Student: The target is a bacterial peptidase S12 Pab87-related C-terminal domain-containing protein: MGTLLGFDYSKPPASPAPASKNSAYLGRYTNDFFGEISVVEKEGGLAIIQGPKKMTFAMKHYDRDTFTYETEGENAVGRSGITFTIGPDGKATQVLVENLNVRGEGAFKRVPDQK

The starting antibody Fv, numbered sequentially along each chain, is: VH: QVQLPESGPRLVKPSETLSLTCSVSGESVGNFYAAWTWIRQHPGKGLEWIGNINGSGRASYSPSLKTRLTISIDTSKNQFYLRLNSATAADTAVYYCARHQPVRDSETGTLYIDEVWGQGTTVTVSS VL: DIVMTQSPLSLPVTPGEPASISCRSSQSLDPSNGGSPLDWYLQKPGQSPQLLIYLVSNRASGVPDRFSGSGSGTYFTLKISRVEAEDVGVYYCMQYLNRPLTFGQGTKVEIK

The two are predicted to dock like this:
């Protein structure tokens, strides 16, 4: 997934496939251009944290390993997509953030957890 | 309203450092989501992407230039910079700075890049 | 690096006639979903480049409907249904699937 979905997130699938457990998505993710973003658990749901100001956005489930969030502030482009790739151990290896990926810079690889 | 005039020496001697400034008005260079970009256009050739920097100061460089190239940002002056060491005649080009900002097309819902380009500045590398 | 190859490199046209420019990539630009990351630019004489078409087929704001884009995989086309004098300049395709971003060599469109 190297590009935008061009997707109308106001129209969810009729029968969305369930998400994995929240623990599959939690963690830190990094790429060369944007640096580090994080997915955390907040108020029983998921949130994504972006940028040096630690901007925090609630994530809403859409379909399977895809979520949405409402963009705000410097890059307010409306609702955008967050898609995880799940590895063999059932944990995400990558997250693709649609509004950060217009020029192919929005894929973030999982930083291994420390013990 | 965003404007991006380029400035710097028009003549650079071989082996010296090519240094350019992009002065931004109408928006902060500290915008995390914008890519502040350098592109050049060689005589008789097409466009070449050099690299970009975001508002937090992280840069991405063309592999062919990476070993000689630094892009940096100064939010207090609202400027970003190109520094290309060990200049050669092959570096002779028109240099553009640009701002690339994601926007959503209100009719199609598709994300694309809103672009603002500087006017360009010609740099000649010659003895 | 993804190499972008344009054809033709020079395109003399008669006003009112159609024009077509092709762009080939050295590898597929198809993503797993969404549109292919391929844009078209026009650089008019004495001006900076300006975006014409984004994601293969979407016209940028203010671009006349005589411009259209199509394609997928490794082959893409920009068409001008009826060339006007203001359409002269150099047209570039550009891919943004991978870093570095790369442009085609350019196609110079001029009135004959």
């Amino acid at each position: 997934m190297g590009t935008l979905l061009g997707f109308d997130y106001s129209k969810p699938p009729a029968s969305p496939a369930p998400a994995s457990k929240n623990s599959a998505y939690l963690g830190r993710y990094t790429n060369d251009f944007f640096g580090e973003i994080s997915v955390v658990e907040k108020e029983g749901g998921l949130a994504i944290i972006q940028g040096p100001k630690k901007m925090t956005f609630a994530m809403k489930h859409y379909d399977r390993d895809t979520f949405t969030y409402e963009t705000e502030g410097e890059n307010a482009v409306g609702r955008s997509g967050i898609t995880f790739t799940i590895g063999p151990d059932g944990k995400a290896t990558q997250v693709l953030v649609e509004n950060l990926n217009v020029r192919g810079e929005g894929a973030f690889k999982r930083v291994p957890d420390q013990k | 309203q965003v404007q991006l005039p380029e400035s710097g020496p028009r003549l650079v001697k071989p082996s010296e450092t090519l240094s350019l400034t992009c002065s931004v008005s109408g928006e902060s260079v500290g915008n995390f989501y914008a890519a502040w970009t350098w592109i050049r256009q060689h005589p008789g050739k097409g466009l070449e992407w050099i690299g970009n920097i975001n508002g937090s100061g992280r840069a991405s460089y063309s592999p062919s230039l990476k070993t000689r190239l630094t892009i940096s940002i100064d939010t207090s002056k609202n400027q970003f910079y190109l520094r290309l060491n060990s200049a050669t005649a092959a570096d002779t080009a028109v240099y553009y700075c640009a701002r690339h900002q994601p926007v959503r097309d209100s009719e199609t819902g598709t994300l694309y890049i809103d672009e603002v380009w500087g006017q360009g500045t010609t740099v000649t590398v010659s003895s | 690096d993804i190499v972008m190859t344009q054809s033709p490199l020079s395109l003399p046209v008669t006003p009112g006639e159609p024009a077509s420019i092709s762009c080939r990539s050295s590898q597929s630009l198809d993503p797993s979903n969404g549109g292919s990351p391929l844009d078209w630019y026009l650089q008019k004489p004495g001006q900076s480049p300006q975006l014409l078409i984004y994601l293969v087929s979407n016209r940028a704001s203010g671009v006349p409907d005589r411009f259209s884009g199509s394609g997928s995989g490794t082959y893409f086309t920009l068409k001008i249904s009826r060339v006007e004098a203001e359409d002269v300049g150099v047209y570039y395709c550009m891919q943004y699937l991978n870093r570095p971003l790369t442009f085609g060599q350019g196609t110079k469109v001029e009135i004959k």

All structures and outcomes here are computed predictions, untested by experiment.

What does heavy-chain Arg104→Lys do?

Tutor: It is expected to hurt. In CDR-H3, arginine forms a salt bridge with target Glu98 and hydrogen-bonds to the backbone of target Val77 and Arg79. Lysine only rests against Val77. Positive charge alone seems insufficient, probably because arginine's branched tip can engage several partners at once.

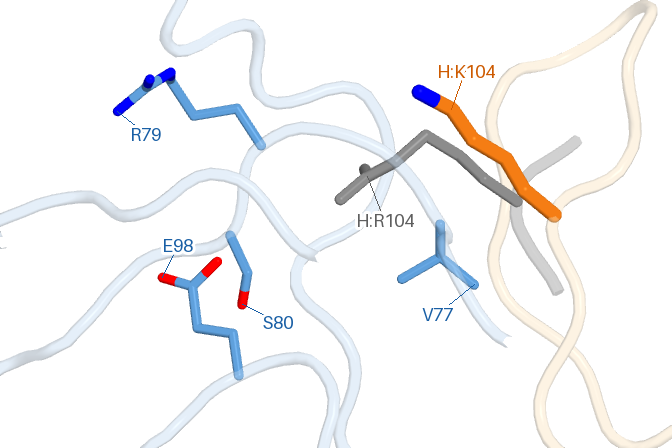
Heavy-chain Arg104→Lys, with the old side chain gray, the new one orange, and target Val77, Arg79, Ser80 and Glu98 blue. The close-ups each come from a single predicted structure, whose polar contacts are dashed; the text counts only contacts that most of the models share.

Student: What about heavy-chain Ile53→Tyr?

Tutor: That mutant ranks worse. The CDR-H2 isoleucine grazes target Phe33, while tyrosine finds no lasting contact. Heavy-chain Tyr33 also loses its hydrogen bond to target Gln50, so the bulky ring may disturb the neighboring loop.

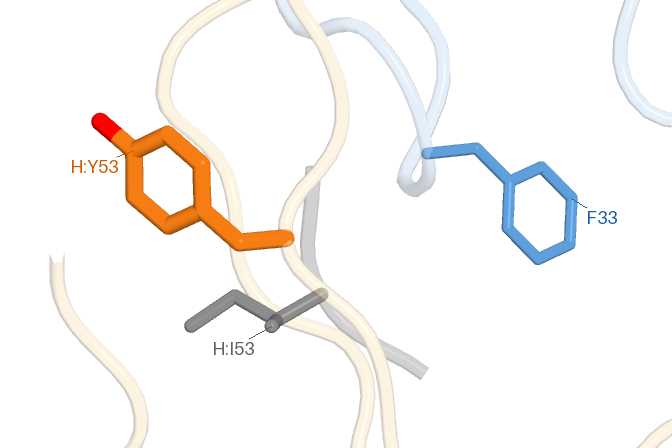
Heavy-chain Ile53→Tyr beside target Phe33.

Student: And heavy-chain Tyr33→Phe + light-chain Pro31→Ile + Asn33→Phe?

Tutor: The modelled interface deteriorates. In CDR-H1, phenylalanine still lies against target Met55 and Leu100, but loses the hydrogen bond to Gln50 and the contacts with Glu74 and Asn75. In CDR-L1, position 31 gives up a faint touch on target Gly2, and position 33 trades target Leu5 for Leu96. This mutant alone cannot separate the three effects.

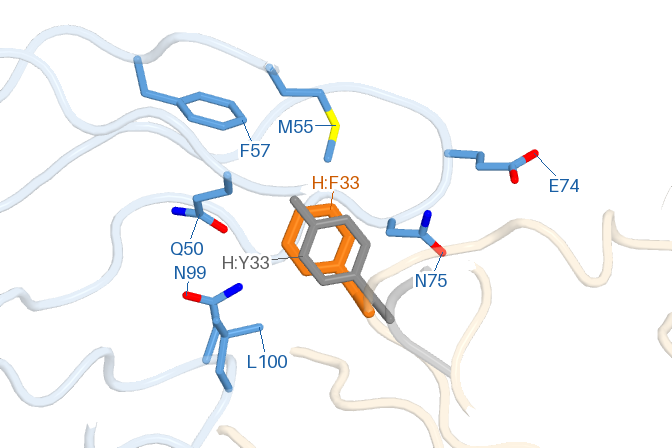
Heavy-chain Tyr33→Phe among target Gln50, Met55, Glu74, Asn75 and Leu100.

Student: How does light-chain Leu101→Gly fare?

Tutor: It ranks about the same and is not kept. Glycine removes leucine's packing against target Arg103, which suggests that this particular contact is dispensable.

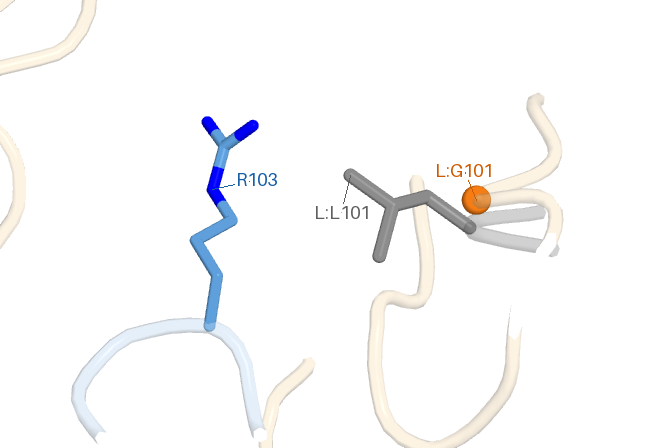
Light-chain Leu101→Gly beside target Arg103.

Student: What does heavy-chain Tyr33→Phe do by itself?

Tutor: It is computed to be unfavorable. Again the ring keeps target Met55 and Leu100 but loses Gln50, Glu74 and Asn75. Only a hydroxyl has been removed, so this site appears to want both a ring for its hydrophobic side and a hydrogen-bonding group for its polar side.

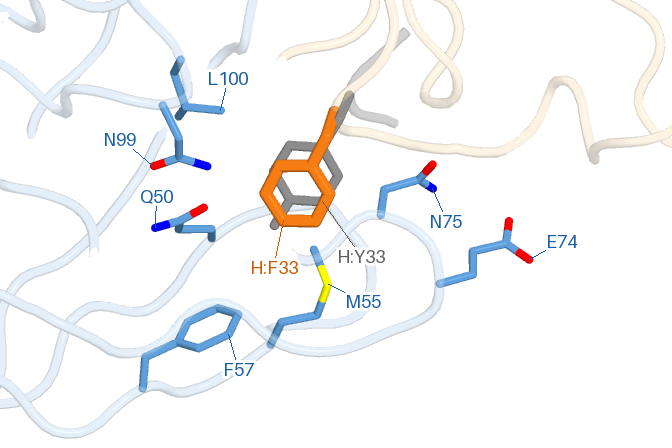
Heavy-chain Tyr33→Phe with target Gln50, Met55, Glu74, Asn75 and Leu100.

Student: What about heavy-chain Ala35→Pro + Ile113→Leu + light-chain Tyr96→Asp?

Tutor: This mutant is predicted to bind worse. The CDR-L3 aspartate gains a salt bridge to target Arg103 but loses tyrosine's contact with Val102. Leucine keeps isoleucine's partners, while proline loses alanine's slight touch on target Phe33. The whole pose shifts, perhaps because proline constrains the CDR-H1 backbone. A new salt bridge does not guarantee a net gain.

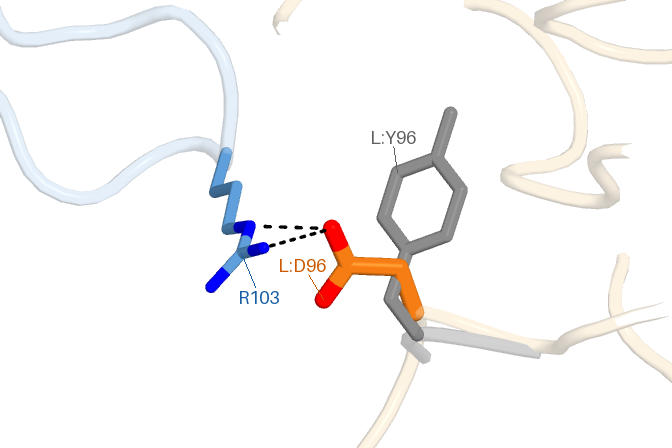
Light-chain Tyr96→Asp beside target Arg103, with the old binder laid onto the new pose.

Student: And heavy-chain Gly30→Ser + Arg58→Ser + light-chain Asn33→Pro?

Tutor: It ranks far worse, leaving the starting design as the running best. At CDR-H2 position 58, serine keeps a hydrogen bond to the backbone of target Asp32, but loses arginine's packing against Phe33 and Gly35. Heavy-chain Ser30 only brushes target Pro52, and the light-chain proline loses target Leu5. Shortening position 58 is a plausible cause, though not an isolated one.

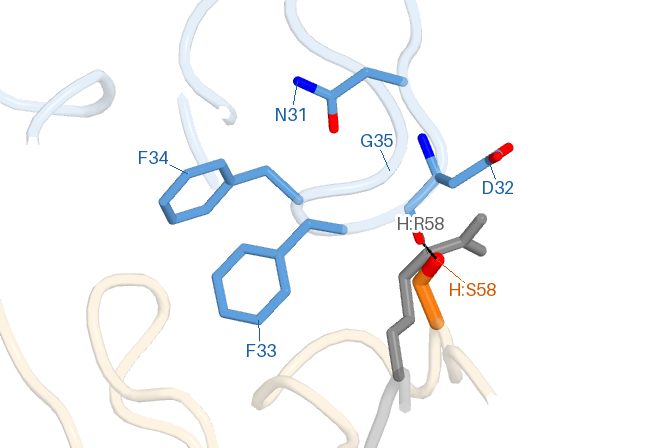
Heavy-chain Arg58→Ser along the target segment from Asn31 to Gly35.

Student: What happens with heavy-chain Asn54→Ser + light-chain Asn33→Pro + Arg99→Lys?

Tutor: The modelled interface improves, and this becomes the running best. In CDR-H2, serine preserves both the packing and the backbone hydrogen bond with target Phe33. In CDR-L3, lysine preserves the salt bridge to target Glu105, while the CDR-L1 proline again loses target Leu5. Heavy-chain Ser56 trades contact with target Pro52 for a hydrogen bond to the backbone of Phe34. A smaller residue at 54 may let the loop settle differently, but the credit belongs to the set.

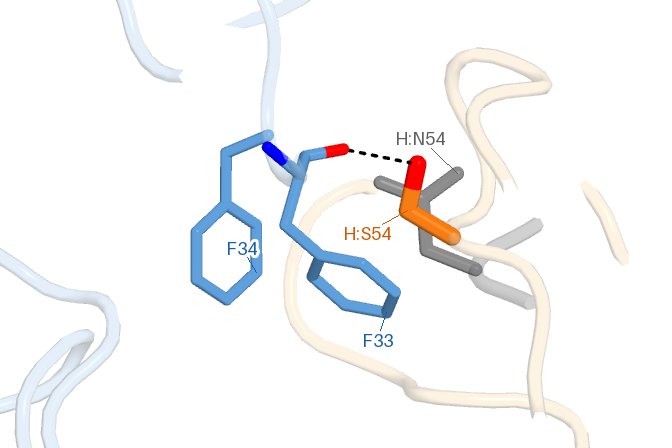
Heavy-chain Asn54→Ser beside target Phe33 and Phe34.

Student: From there, what about heavy-chain Gly26→Asp + Arg58→Ser + His100→Tyr?

Tutor: That is expected to hurt badly. Arginine here hydrogen-bonds to the backbone of target Asn31 and lies across Asp32, Phe33 and Gly35, a stretch that serine merely skims. The CDR-H3 tyrosine replaces histidine's hydrogen bond to target Arg103 with packing, and the CDR-H1 aspartate makes no stable contact. Both mutants containing Arg58→Ser fall sharply, which strengthens the suspicion against it.

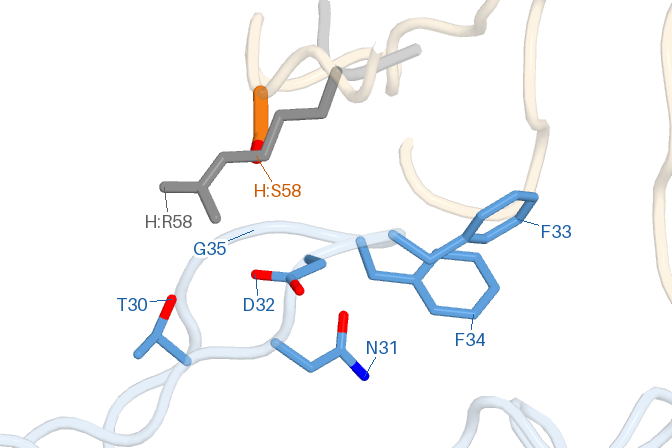
Heavy-chain Arg58→Ser along the target segment from Thr30 to Gly35.

Student: And heavy-chain Ile113→Leu alone?

Tutor: It ranks better and is carried forward. Either side chain sits against target Val102 and Arg103, but with leucine, heavy-chain Pro102 also reaches target Asn99. Moving the branch point may improve the fit of CDR-H3. The earlier triple mutant containing this mutation gave no sign of its value.

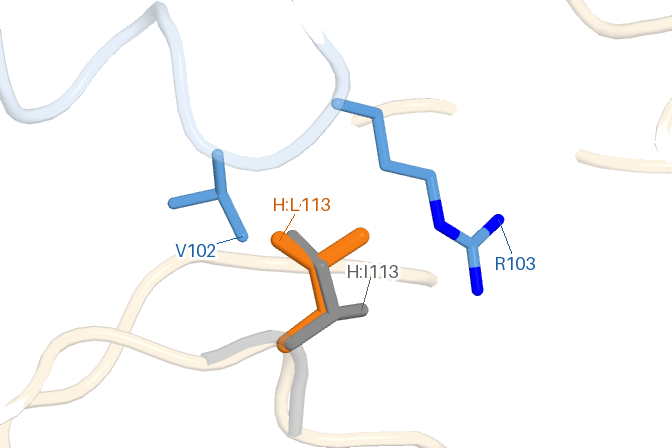
Heavy-chain Ile113→Leu beside target Val102 and Arg103.

Student: What does heavy-chain Pro102→Ser + Val103→Tyr + Thr110→Leu do?

Tutor: These CDR-H3 mutations are computed to be strongly unfavorable together. Serine swaps proline's packing against target Asn99 for a hydrogen bond to its backbone, tyrosine makes fuller contact with target Val77, and leucine loses faint contacts with the target's N-terminus. Meanwhile, heavy-chain Arg104 loses its hydrogen bond to Val77, and heavy-chain Leu111 its packing there. Removing a rigid proline or adding a large ring may unsettle the loop.

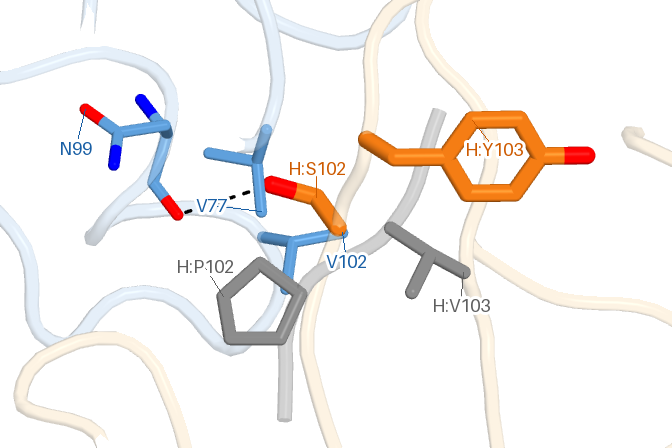
Heavy-chain Pro102→Ser + Val103→Tyr near target Val77, Asn99 and Val102.

Student: How about heavy-chain Ser56→Ile + Thr110→Leu + light-chain Pro37→Arg?

Tutor: This mutant is predicted to bind better and becomes the running best. In CDR-H2, isoleucine gives up serine's backbone hydrogen bond to target Phe34 and nestles against Phe34 and Pro52, a nonpolar surface that plausibly suits it. Heavy-chain Leu110 has no lasting target contact, and light-chain Arg37 in CDR-L1 just grazes target Leu4. Isoleucine offers the most visible explanation, but its effect is not isolated.

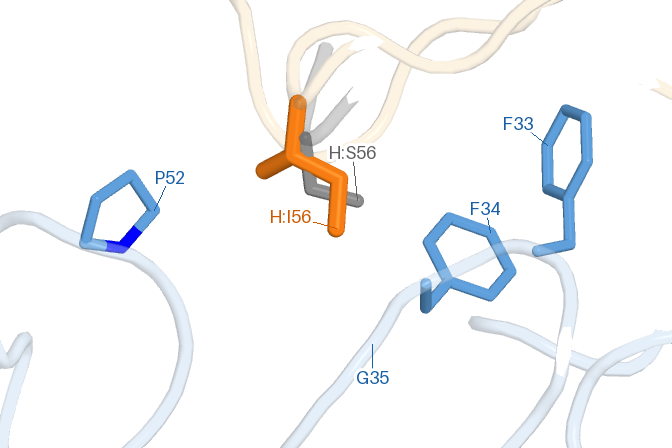
Heavy-chain Ser56→Ile among target Phe33, Phe34, Gly35 and Pro52.

Student: And heavy-chain Asn31→Met + light-chain Arg37→Phe + Tyr96→Asn?

Tutor: The modelled interface deteriorates sharply. The CDR-H1 methionine touches target Asn75 without asparagine's hydrogen bond. Light-chain Asn96 scarcely reaches target Arg103, where tyrosine packed, and light-chain Phe37 only brushes target Val102. Losing the polar bond, the aromatic packing or both could account for it.

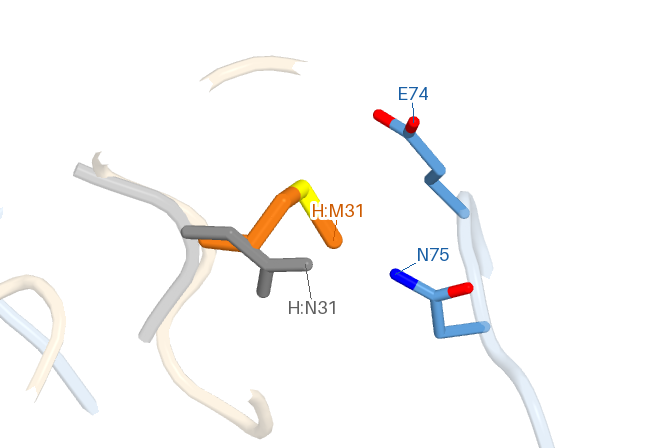
Heavy-chain Asn31→Met beside target Glu74 and Asn75.

Student: What about heavy-chain Ala35→Gly + light-chain Arg37→Pro + Tyr96→Leu?

Tutor: It ranks worse. Glycine loses most of alanine's contact with target Phe33, and proline loses the slight touch on target Leu4. Leucine hardly meets target Arg103, which also loses its hydrogen bond from light-chain Tyr41, though it gains one from heavy-chain His100. A flat ring may suit that arginine better than a branched side chain does.

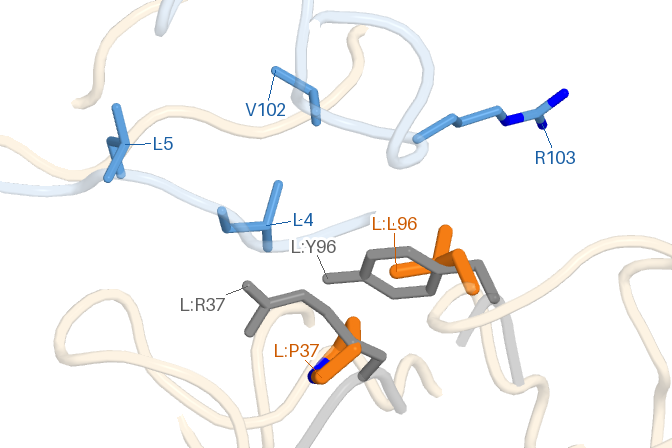
Light-chain Tyr96→Leu + Arg37→Pro near target Leu4, Leu5, Val102 and Arg103.

Student: How does heavy-chain Ser54→Asn + His100→Ser + light-chain Tyr96→Gly fare?

Tutor: It is predicted to bind far worse. Asparagine keeps serine's contacts with target Phe33, but heavy-chain Ser100 and light-chain Gly96 make little or no contact with target Arg103. The pose shifts, and heavy-chain Phe32 and Tyr33 both lose target Met55. Removing two rings near Arg103 may deprive the wider interface of support.

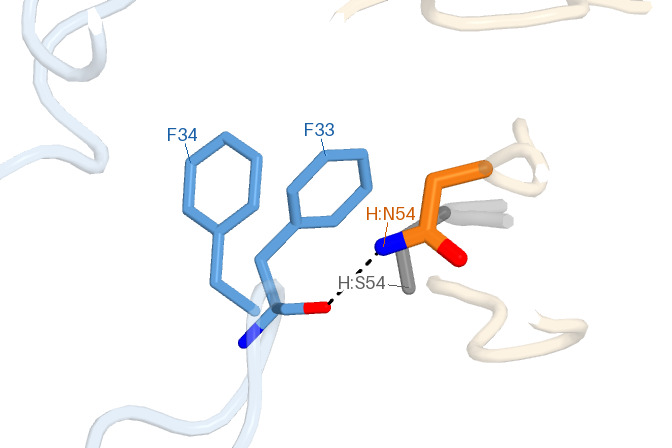
Heavy-chain Ser54→Asn beside target Phe33 and Phe34.

Student: And heavy-chain Ala35→Tyr + Ile53→Tyr + Gln101→Tyr?

Tutor: The combination is expected to hurt. Heavy-chain Tyr35 reaches beyond target Phe33 to Phe34, Arg103 and Glu105. Heavy-chain Tyr101 keeps a hydrogen bond to target Asn75 and adds one to the backbone of Glu74, while position 53 still only grazes target Phe33. Elsewhere, heavy-chain Asn31 loses its bond to Asn75, and heavy-chain Pro102 loses target Asn99. With such mixed changes, the contacts do not clearly explain the result.

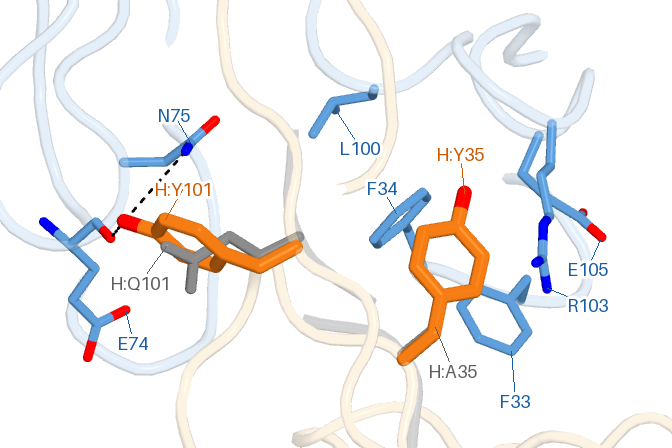
Heavy-chain Ala35→Tyr + Gln101→Tyr among target Phe33, Phe34, Glu74, Asn75, Arg103 and Glu105.

Student: Which design is best overall?

Tutor: The one carrying heavy-chain Asn54→Ser + Ser56→Ile + Thr110→Leu + Ile113→Leu and light-chain Asn33→Pro + Pro37→Arg + Arg99→Lys. It ranks far better than the start, and its interface is predicted with confidence. Its sequence is: VH: QVQLPESGPRLVKPSETLSLTCSVSGESVGNFYAAWTWIRQHPGKGLEWIGNISGIGRASYSPSLKTRLTISIDTSKNQFYLRLNSATAADTAVYYCARHQPVRDSETGLLYLDEVWGQGTTVTVSS VL: DIVMTQSPLSLPVTPGEPASISCRSSQSLDPSPGGSRLDWYLQKPGQSPQLLIYLVSNRASGVPDRFSGSGSGTYFTLKISRVEAEDVGVYYCMQYLNKPLTFGQGTKVEIK

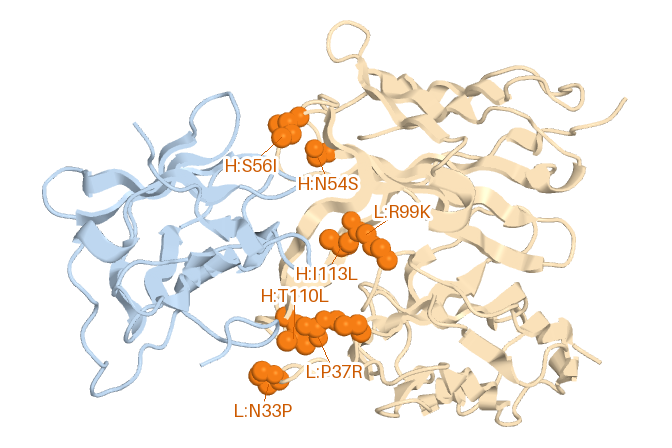
The final complex, with the target pale blue, the binder pale orange, and side chains that differ from the start as orange spheres.

Student: So what does this target want from a binder?

Tutor: The predictions favor an interface carried mainly by the heavy chain. Single mutations support three heavy-chain choices: arginine at 104 for target Glu98 and the backbone of Val77 and Arg79, tyrosine at 33 for target Gln50 and its hydrophobic neighbors, and leucine at 113 for target Val102 and Arg103.

Combined mutations give less certain guidance. Around target Phe33 and Phe34, they favor a long arginine at heavy-chain 58, serine at 54 and a hydrophobic isoleucine at 56. They also favor keeping heavy-chain Pro102, a hydrogen bond from heavy-chain Asn31 to target Asn75, and the ring of light-chain Tyr96 against target Arg103. In the best model, heavy-chain Glu115 and light-chain Lys99 supply opposite charges for target Arg103 and Glu105, respectively.

The predictions disfavor removing the hydroxyl of heavy-chain Tyr33, shortening either of those heavy-chain arginines, or adding bulky rings to the heavy-chain loops, where new contacts often come at the cost of existing ones.